The target was NirD, the small subunit of nitrite reductase from Aeromonas.

Target sequence: MKDDKDGTQLCGQWHRVCELAALPEQAGRSAWLEGRVLALFRLGEHVYALDGVDPLAGVAVLGRGLVGDAGGEPVVASPLYKQRYALMDGRCLDDPALSVACWPVRLEGSEVWVQLG

Starting nanobody, numbered sequentially along the chain: QVQLVESGGGLVQAGGSLRLSCAASGFTESIGMMNWFRRAPGKEREFVAAIRWSDGSAFYTDSVQGRFTISRDHAKNTVSLQMNSLRPEDTAVYYCAADVPEGTLFYDYWGQGTRVTVSA

A model of the two together, with the target as the first chain:
């Protein structure tokens, strides 16, 4: 029988994905990491990682979405139905019932790392 | 090197049909998704349809649902878009696009496009 530990739970491991230079500025690129498709978005020195699958259609196209801004918050619009997802947390701005997974990102020098859990 | 070549565009009357084809060559790895996008004059490129290469699952934008069918030929590395019940608003240049893995990243490759004109 499994037991959960009090307040010390580690989630996911950090994985090296790519060089920062391999990501297009102000745009997205899909990645295959640990059996899932991610959508990576580079905005200057910041990189965001979302689940690459558009939840309305179950299709891995979110990395092709249009990067934009909603009231100062960075977003990506899905190419399928144009729902906007916040890059910082994956929530859908246009439908509160929708969200995509959002993964922590860390830059180590010129390398992009993502924590999967 | 990966190349995508579209064909099958042309002029057709509203209500008519047209079949587009996209031949893909030069992969070093398997294709992930094949896509059709379109760009109408003065508009941004928009998604039309996609097919997952591995299992043939197909997906469509709402405005073409039920009228367009995407299909694949594994042996020839081609994808087709059957367009039925065409409307003047379907007038656009249609682009084939492929997601091709290279290491951990997927890279997008695009064809030159094929023009479809639907007359009233």
């Amino acid at each position: 029988m499994k037991d959960d530990k009090d307040g010390t739970q580690l989630c996911g491991q950090w994985h090296r994905v790519c060089e920062l230079a391999a990501l297009p500025e102000q745009a997205g690129r899909s990645a295959w990491l640990e059996g899932r498709v991610l959508a990576l978005f580079r905005l200057g020195e910041h990189v965001y990682a979302l689940d690459g699958v558009d939840p309305l259609a179950g299709v891995a196209v979110l990395g092709r979405g249009l990067v934009g801004d909603a009231g100062g918050e960075p977003v990506v619009a899905s190419p399928l139905y144009k729902q906007r997802y916040a890059l910082m947390d994956g929530r859908c701005l246009d439908d509160p019932a929708l969200s995509v997974a959002c993964w922590p990102v860390r830059l180590e020098g010129s390398e992009v790392w993502v924590q999967l859990g | 090197q990966v190349q995508l070549v579209e064909s099958g565009g042309g002029l057709v009357q509203a209500g008519g049909s047209l079949r587009l084809s996209c031949a893909a060559s030069g992969f070093t790895e398997s294709i992930g998704m094949m896509n059709w996008f379109r760009r109408a004059p003065g508009k941004e490129r928009e998604f039309v349809a996609a097919i997952r290469w591995s299992d043939g699952s197909a997906f469509y934008t709402d405005s073409v649902q039920g009228r367009f069918t995407i299909s694949r030929d594994h042996a020839k590395n081609t994808v087709s878009l059957q367009m039925n019940s065409l409307r003047p608003e379907d007038t656009a240049v249609y682009y084939c696009a492929a997601d091709v893995p290279e290491g951990t990243l997927f890279y997008d490759y695009w064809g030159q496009g094929t023009r479809v004109t639907v007359s009233a």

All structures and binding outcomes described here were predicted computationally, and none was measured.

The first nanobody mutant was Ser30Asn+Asp99Glu+Thr104Leu. Ser30 had no stable contact, while in CDR3 Asp99 formed a salt bridge with target Arg64 and Thr104 hydrogen-bonded to the backbone of target Val17 and Trp32. The combination was predicted to be neutral, and the starting design remained the parent. Glu99 kept the salt bridge, and Leu104 kept the main-chain bond to Trp32 while packing against Val17, apparently an even exchange.

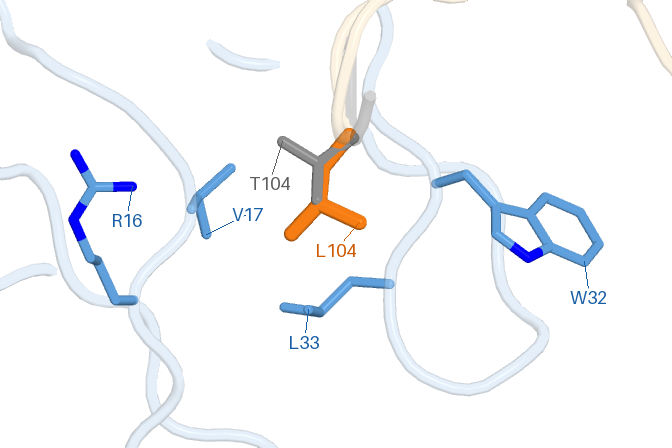
Thr104Leu beside target Val17 and Trp32, with the old side chain gray, the new one orange and target residues blue. Each close-up shows one of several predicted models, with close polar atoms joined by dashes; the text counts only contacts that most of the models share.

Ala97Glu+Leu105Glu+Phe106Tyr altered an alanine that grazed target Arg64, a leucine resting on target Cys18, Arg29 and Ala31, and a phenylalanine lying along target Ser30, Ala31 and Trp32. It ranked far worse, and no reliable complex was obtained. Placing a charge in the leucine's largely nonpolar site was one plausible cause.

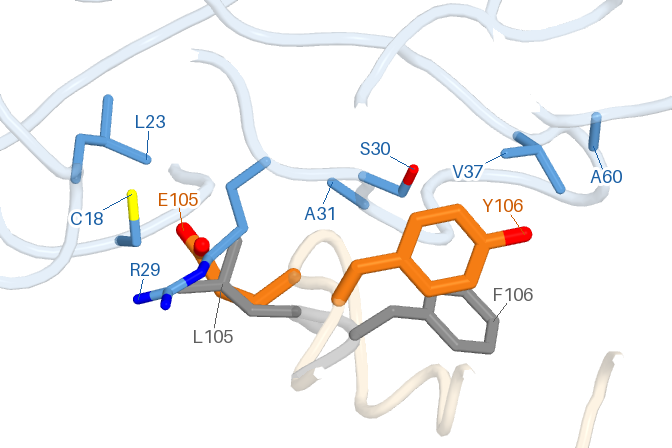
Leu105Glu+Phe106Tyr, laid onto the parent's pose, near target Cys18, Arg29 and Ala31.

In Met33Arg+Asp99Glu+Thr104Lys, a CDR1 methionine that brushed target Val59 was replaced along with the partners of target Arg64 and Val17. Predicted affinity rose, and this mutant became the parent. Arg33 hydrogen-bonded to the backbone of target Ala60, despite lying near the like charge of Arg64, with which Glu99 still paired. Lys104 kept the Trp32 bond, packed against target Val17 and Leu33, and bonded to the backbone of target Arg16. Both long, basic side chains probably helped by reaching backbone carbonyls.

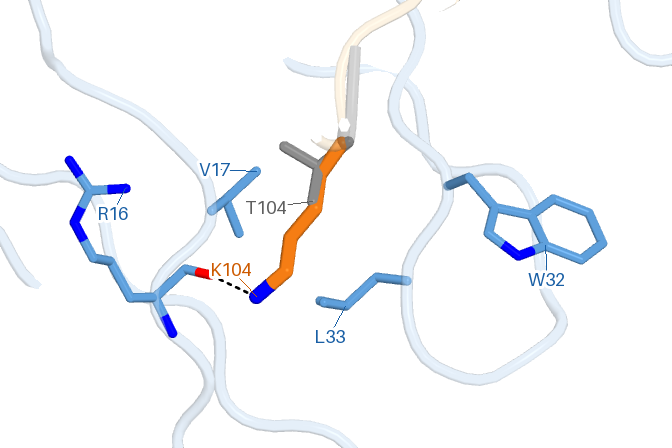
Thr104Lys among target Arg16, Val17, Trp32 and Leu33.

Arg33Tyr+Leu105Tyr+Phe106Met+Tyr107Gln replaced the arginine bonded to target Ala60 and the residues covering the target strand from Arg29 to Trp32. Binding was predicted to weaken greatly. The nanobody could not be placed with confidence, and no single substitution could be blamed.

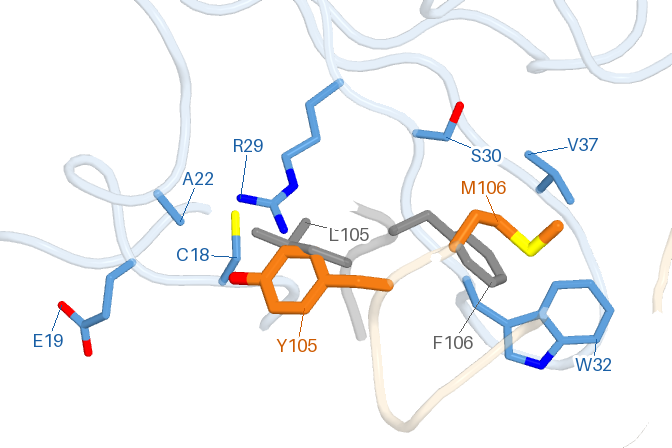
Leu105Tyr+Phe106Met near target Cys18, Arg29 and Trp32.

Leu105Asp+Tyr107Met changed two side chains that lay against target Arg29, the leucine also meeting Cys18 and Ala31. The mutant ranked far below the parent, with no dependable binding mode. Aspartate is short and costly to strip of water, so it probably could not replace the leucine's packing.

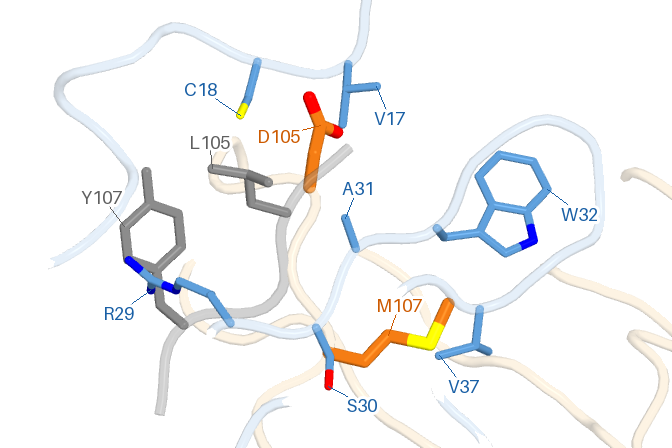
Leu105Asp+Tyr107Met with target Cys18, Arg29 and Ala31.

Leu105Val+Phe106Trp+Tyr107Met+Asp108Tyr rewrote the stretch facing that target strand, together with an aspartate touching target Arg64. It was predicted to be strongly deleterious. No convincing complex emerged, perhaps because so many adjacent side chains changed shape at once.

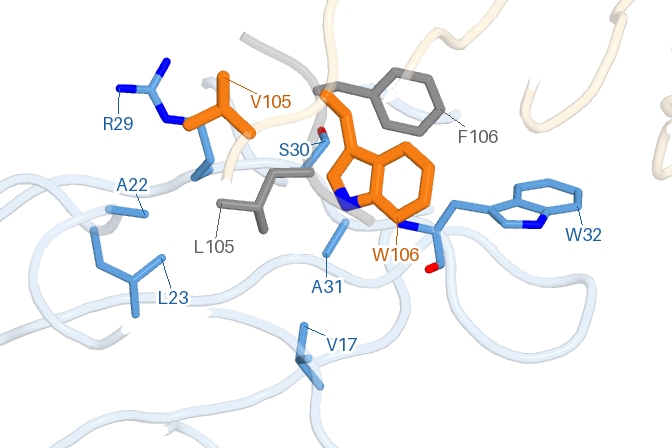
Leu105Val+Phe106Trp near target Leu23, Arg29 and Trp32.

Leu105Val+Phe106Leu shrank the side chains covering target Cys18 and Arg29 to Trp32. Predicted affinity fell. Leu106 retained the phenylalanine's partners, including its main-chain bond to target Ser30, but Val105 no longer reached target Ala31. Hydrophobic character alone seemed insufficient without the volume to fill the site.

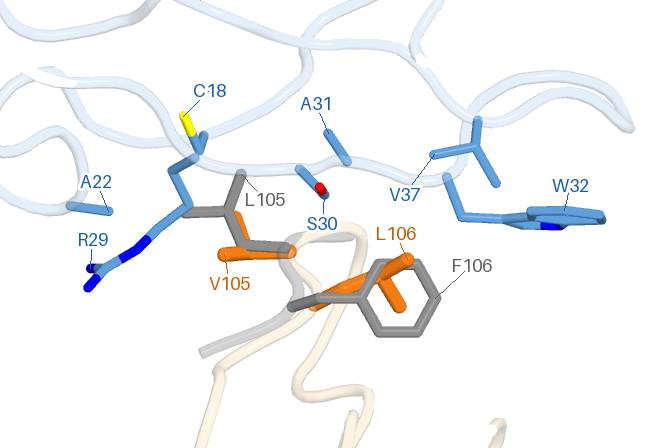
Leu105Val+Phe106Leu against target Cys18, Ala31 and Trp32.

Ser30Asn+Gly32Asp+Arg33Leu+Tyr107Phe involved two residues without stable contacts, the arginine bonded to target Ala60 and the tyrosine on target Arg29. It ranked worse. Asp32 grazed Ala60 and Phe107 stayed on Arg29, while Leu33 packed against target Val59 and framework Phe37 left target Arg64. Loss of the arginine's hydrogen bond was a likely contributor.

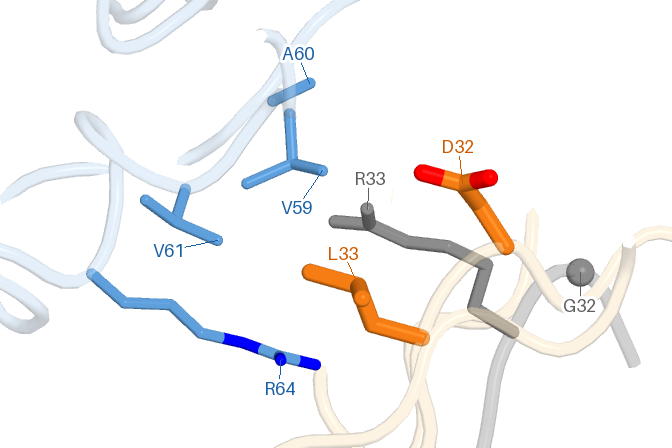
Gly32Asp+Arg33Leu beside target Val59, Ala60 and Arg64.

Arg33Met+Lys104Thr reverted the residues bonded to the backbone of target Ala60 and Arg16, leaving Glu99 in place. This was predicted to weaken binding. Met33 lay against target Val59, and Thr104 bonded to target Val17 without reaching Leu33. The earlier gain therefore appeared to depend on Arg33, Lys104 or both.

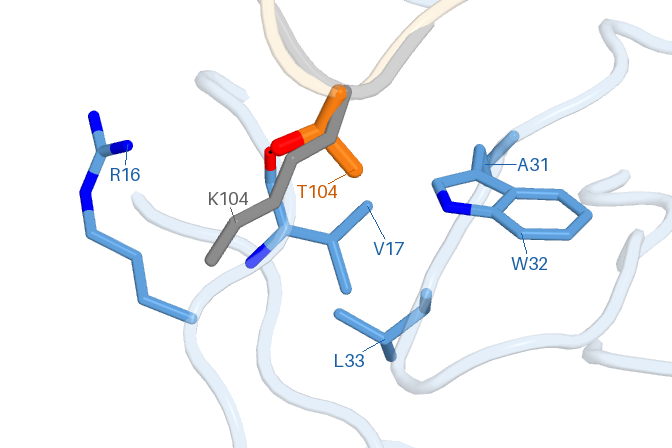
Lys104Thr with target Arg16, Val17 and Leu33.

Lys104Thr+Leu105Glu exchanged the lysine spanning target Arg16, Val17 and Leu33 and the leucine on target Cys18, Arg29 and Ala31. Predicted affinity dropped sharply, and the nanobody's placement became uncertain. The result again suggested that position 105 tolerated an acid poorly.

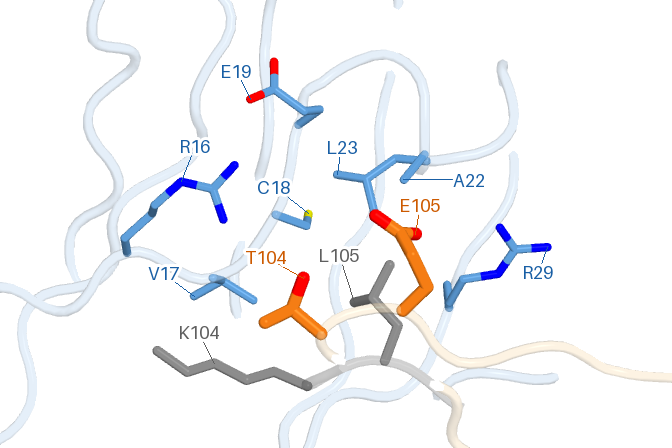
Lys104Thr+Leu105Glu, laid onto the parent's pose, near target Arg16, Cys18 and Leu23.

Asn35Ser+Pro101Leu changed an asparagine in marginal contact with target Arg64 and a proline with no steady partner. The mutant ranked better and was adopted as the parent. Leu101 now packed against target Trp32, whereas Ser35 made no lasting contact, and framework Phe37 and Phe47 lost target Arg64 and Pro79, respectively. Nonpolar packing on the tryptophan was the likeliest source of the gain.

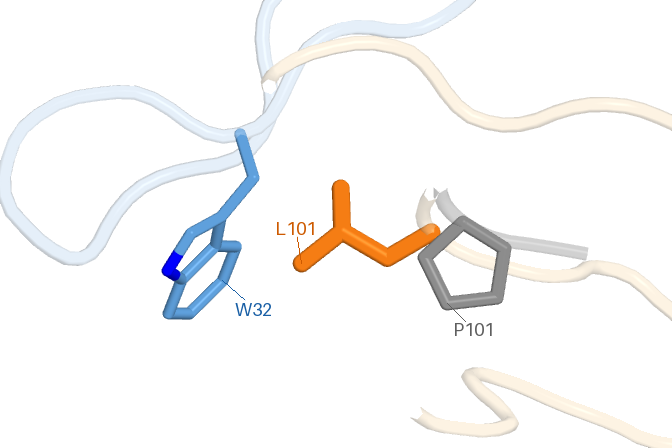
Pro101Leu beside target Trp32.

Lys104Met+Phe106Met replaced the lysine bonded to target Arg16 and the ring covering target Ser30, Ala31 and Trp32. The pair was predicted to be highly deleterious. Both main-chain pairings survived, but Met104 lost target Arg16 and Leu33, and Met106 lost Ala31 and Trp32. Backbone pairing seemingly needed support from the side chains.

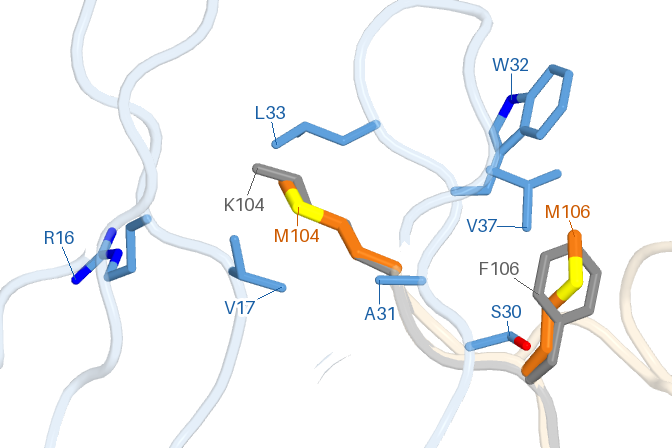
Lys104Met+Phe106Met among target Arg16, Ser30, Trp32 and Leu33.

Ser35Asn+Arg52Ser+Gly103Asp+Tyr107Phe altered three residues lacking stable contacts and the tyrosine on target Arg29. It was predicted to strengthen binding and was carried forward. Phe107 kept the Arg29 contact, suggesting that the hydroxyl was dispensable. Asn35 and Asp103 only skimmed target Arg64 and Val17, and Ser52 had no steady partner. Elsewhere, nanobody Phe37 regained Arg64 and Phe59 gained target Val61, which may have helped, although the contacts singled out no substitution.

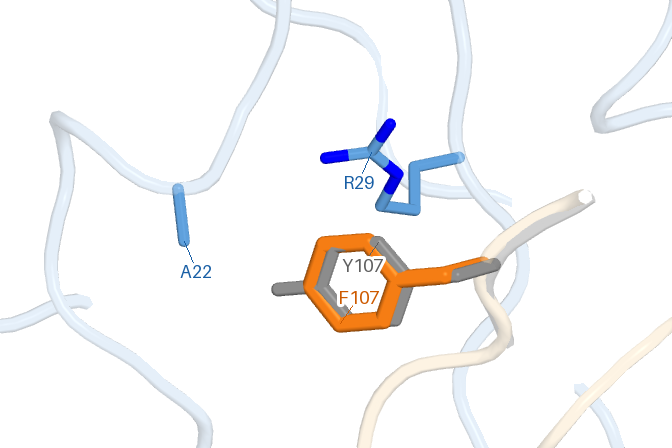
Tyr107Phe near target Ala22 and Arg29.

Ser30Asn+Lys104Leu+Phe106Leu changed a noncontacting serine, the lysine reaching target Arg16 and Leu33, and the phenylalanine over target Ala31 and Trp32. It ranked much worse. The leucines lost those contacts and the nanobody shifted, parting Phe59 from target Val61 and Leu105 from target Leu23. Leucine probably lacked both the lysine's polar reach and the ring's breadth.

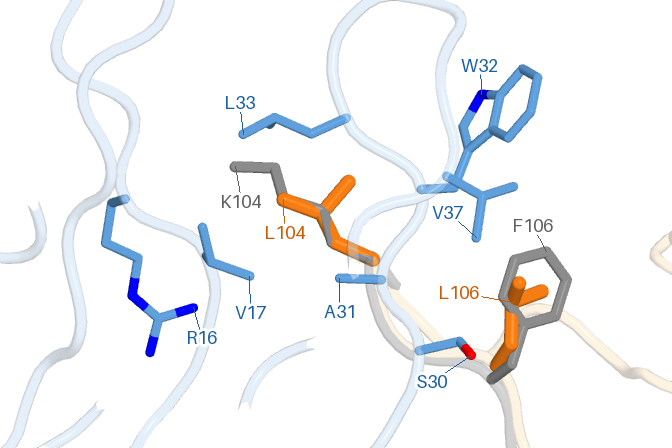
Lys104Leu+Phe106Leu with target Val17, Ser30 and Trp32.

Lys104His+Leu105Arg replaced the same lysine and a leucine by then surrounded by target Cys18, Ala22, Leu23, Arg29 and Ala31. Predicted affinity fell steeply, and no trustworthy pose was found. An arginine would plausibly suffer both from the nonpolar surroundings and from repulsion by Arg29.

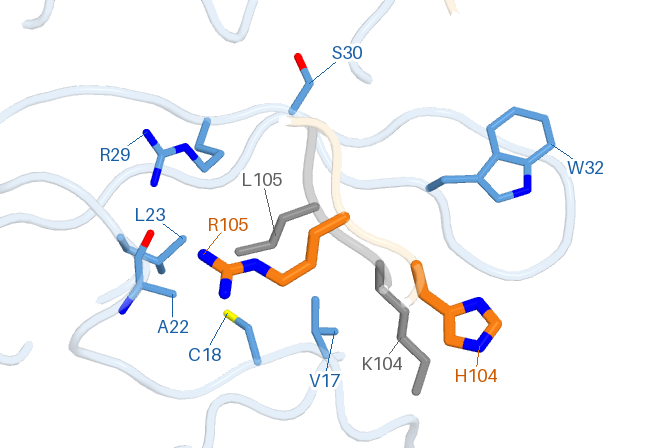
Lys104His+Leu105Arg, laid onto the parent's pose, near target Val17, Leu23 and Arg29.

Leu101Ile+Phe106Pro altered two residues touching target Trp32, the second also paired through its main chain with target Ser30. The mutant was predicted to be deleterious. Both still touched Trp32, but proline, which has no amide hydrogen, lost the Ser30 bond and bonded to target Arg29 instead. New polar contacts, including a salt bridge from Asp103 to target Arg16, apparently did not offset this and the lost packing on target Arg64 and Leu80.

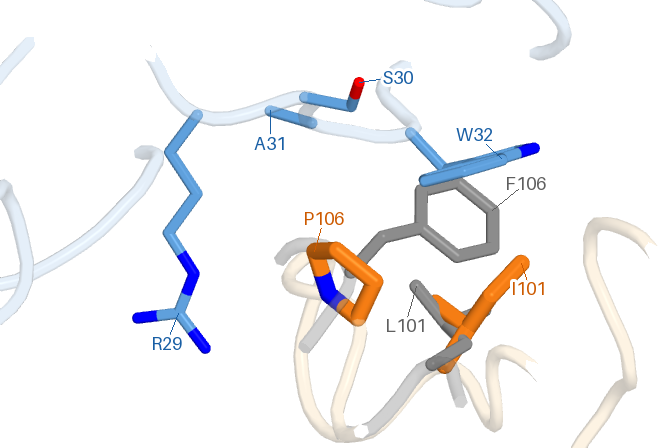
Leu101Ile+Phe106Pro along target Arg29, Ser30 and Trp32.

Met34Val+Leu101Arg+Lys104Thr+Phe107Tyr changed a noncontacting methionine and the partners of target Trp32, Arg16 and Arg29. It ranked far worse than the parent. Arg101 and Tyr107 kept their predecessors' partners, but Thr104 lost target Arg16 and Leu33, and nanobody Arg33 lost its bond to target Ala60. Losing both bonds to the target backbone probably contributed.

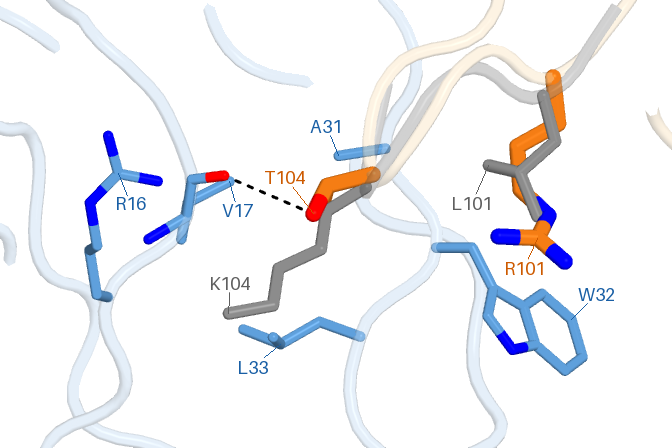
Leu101Arg+Lys104Thr beside target Arg16, Val17 and Trp32.

Ser30Asn+Arg33Glu+Ala58Pro+Phe107Asp altered two noncontacting residues and put acids in place of the partners of target Ala60 and Arg29. Binding was predicted to weaken markedly. Glu33 only brushed target Val59 and Ala60, and packing on target Leu23, Leu33 and Val61 was lost. Asp107 formed a salt bridge with Arg29, which seemingly could not compensate.

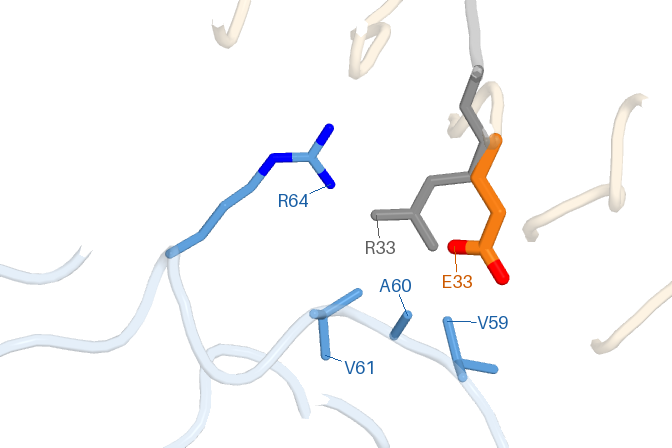
Arg33Glu near target Val59, Ala60 and Arg64.

Asn35Asp+Phe106Ile+Asp108Trp replaced the asparagine near target Arg64, the ring over target Ser30 to Trp32, and an aspartate salt-bridged to Arg64. Predicted affinity fell substantially. Asp35 formed its own bridge to Arg64, Trp108 packed against it, and Ile106 kept the ring's partners while adding target Val37. These contacts explained the result poorly, although lost packing on target Leu23 and Val61 suggested a looser fit.

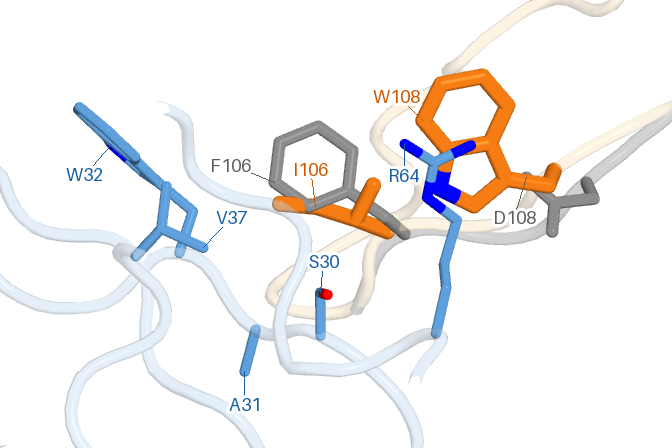
Phe106Ile+Asp108Trp with target Trp32, Val37 and Arg64.

The best design overall carried Met33Arg+Arg52Ser+Asp99Glu+Pro101Leu+Gly103Asp+Thr104Lys+Tyr107Phe. It ranked far better than the starting nanobody, and its interface was predicted with confidence.

Final sequence: QVQLVESGGGLVQAGGSLRLSCAASGFTESIGRMNWFRRAPGKEREFVAAISWSDGSAFYTDSVQGRFTISRDHAKNTVSLQMNSLRPEDTAVYYCAAEVLEDKLFFDYWGQGTRVTVSA

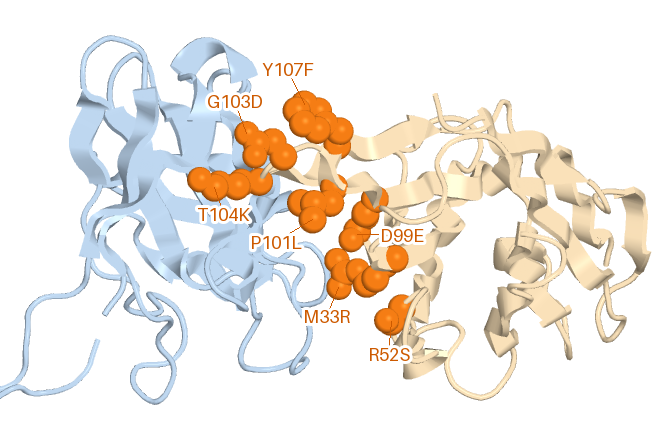
The final complex, with the target pale blue, the nanobody pale orange and side chains that differ from the start as orange spheres.

The predictions favored a CDR3 that paired its main chain with target Ser30 and Trp32 and packed closely around that strand. This meant a long hydrogen-bond donor, lysine, at 104, leucine at 105 in the largely nonpolar site around target Cys18, Leu23 and Ala31, and phenylalanine at 106. Leucine at 101 on target Trp32 and an aromatic ring at 107 on target Arg29 completed the patch. Beyond it, they favored arginine at 33 bonded to target Ala60, acids at 99 and 108 facing target Arg64, and phenylalanines at 37, 47 and 59 covering target Arg64, Leu80, Val59 and Val61. Although substitutions were always tested in combination, the predictions argued against charge at 105, smaller or nonaromatic residues at 106, and giving up Arg33 or Lys104.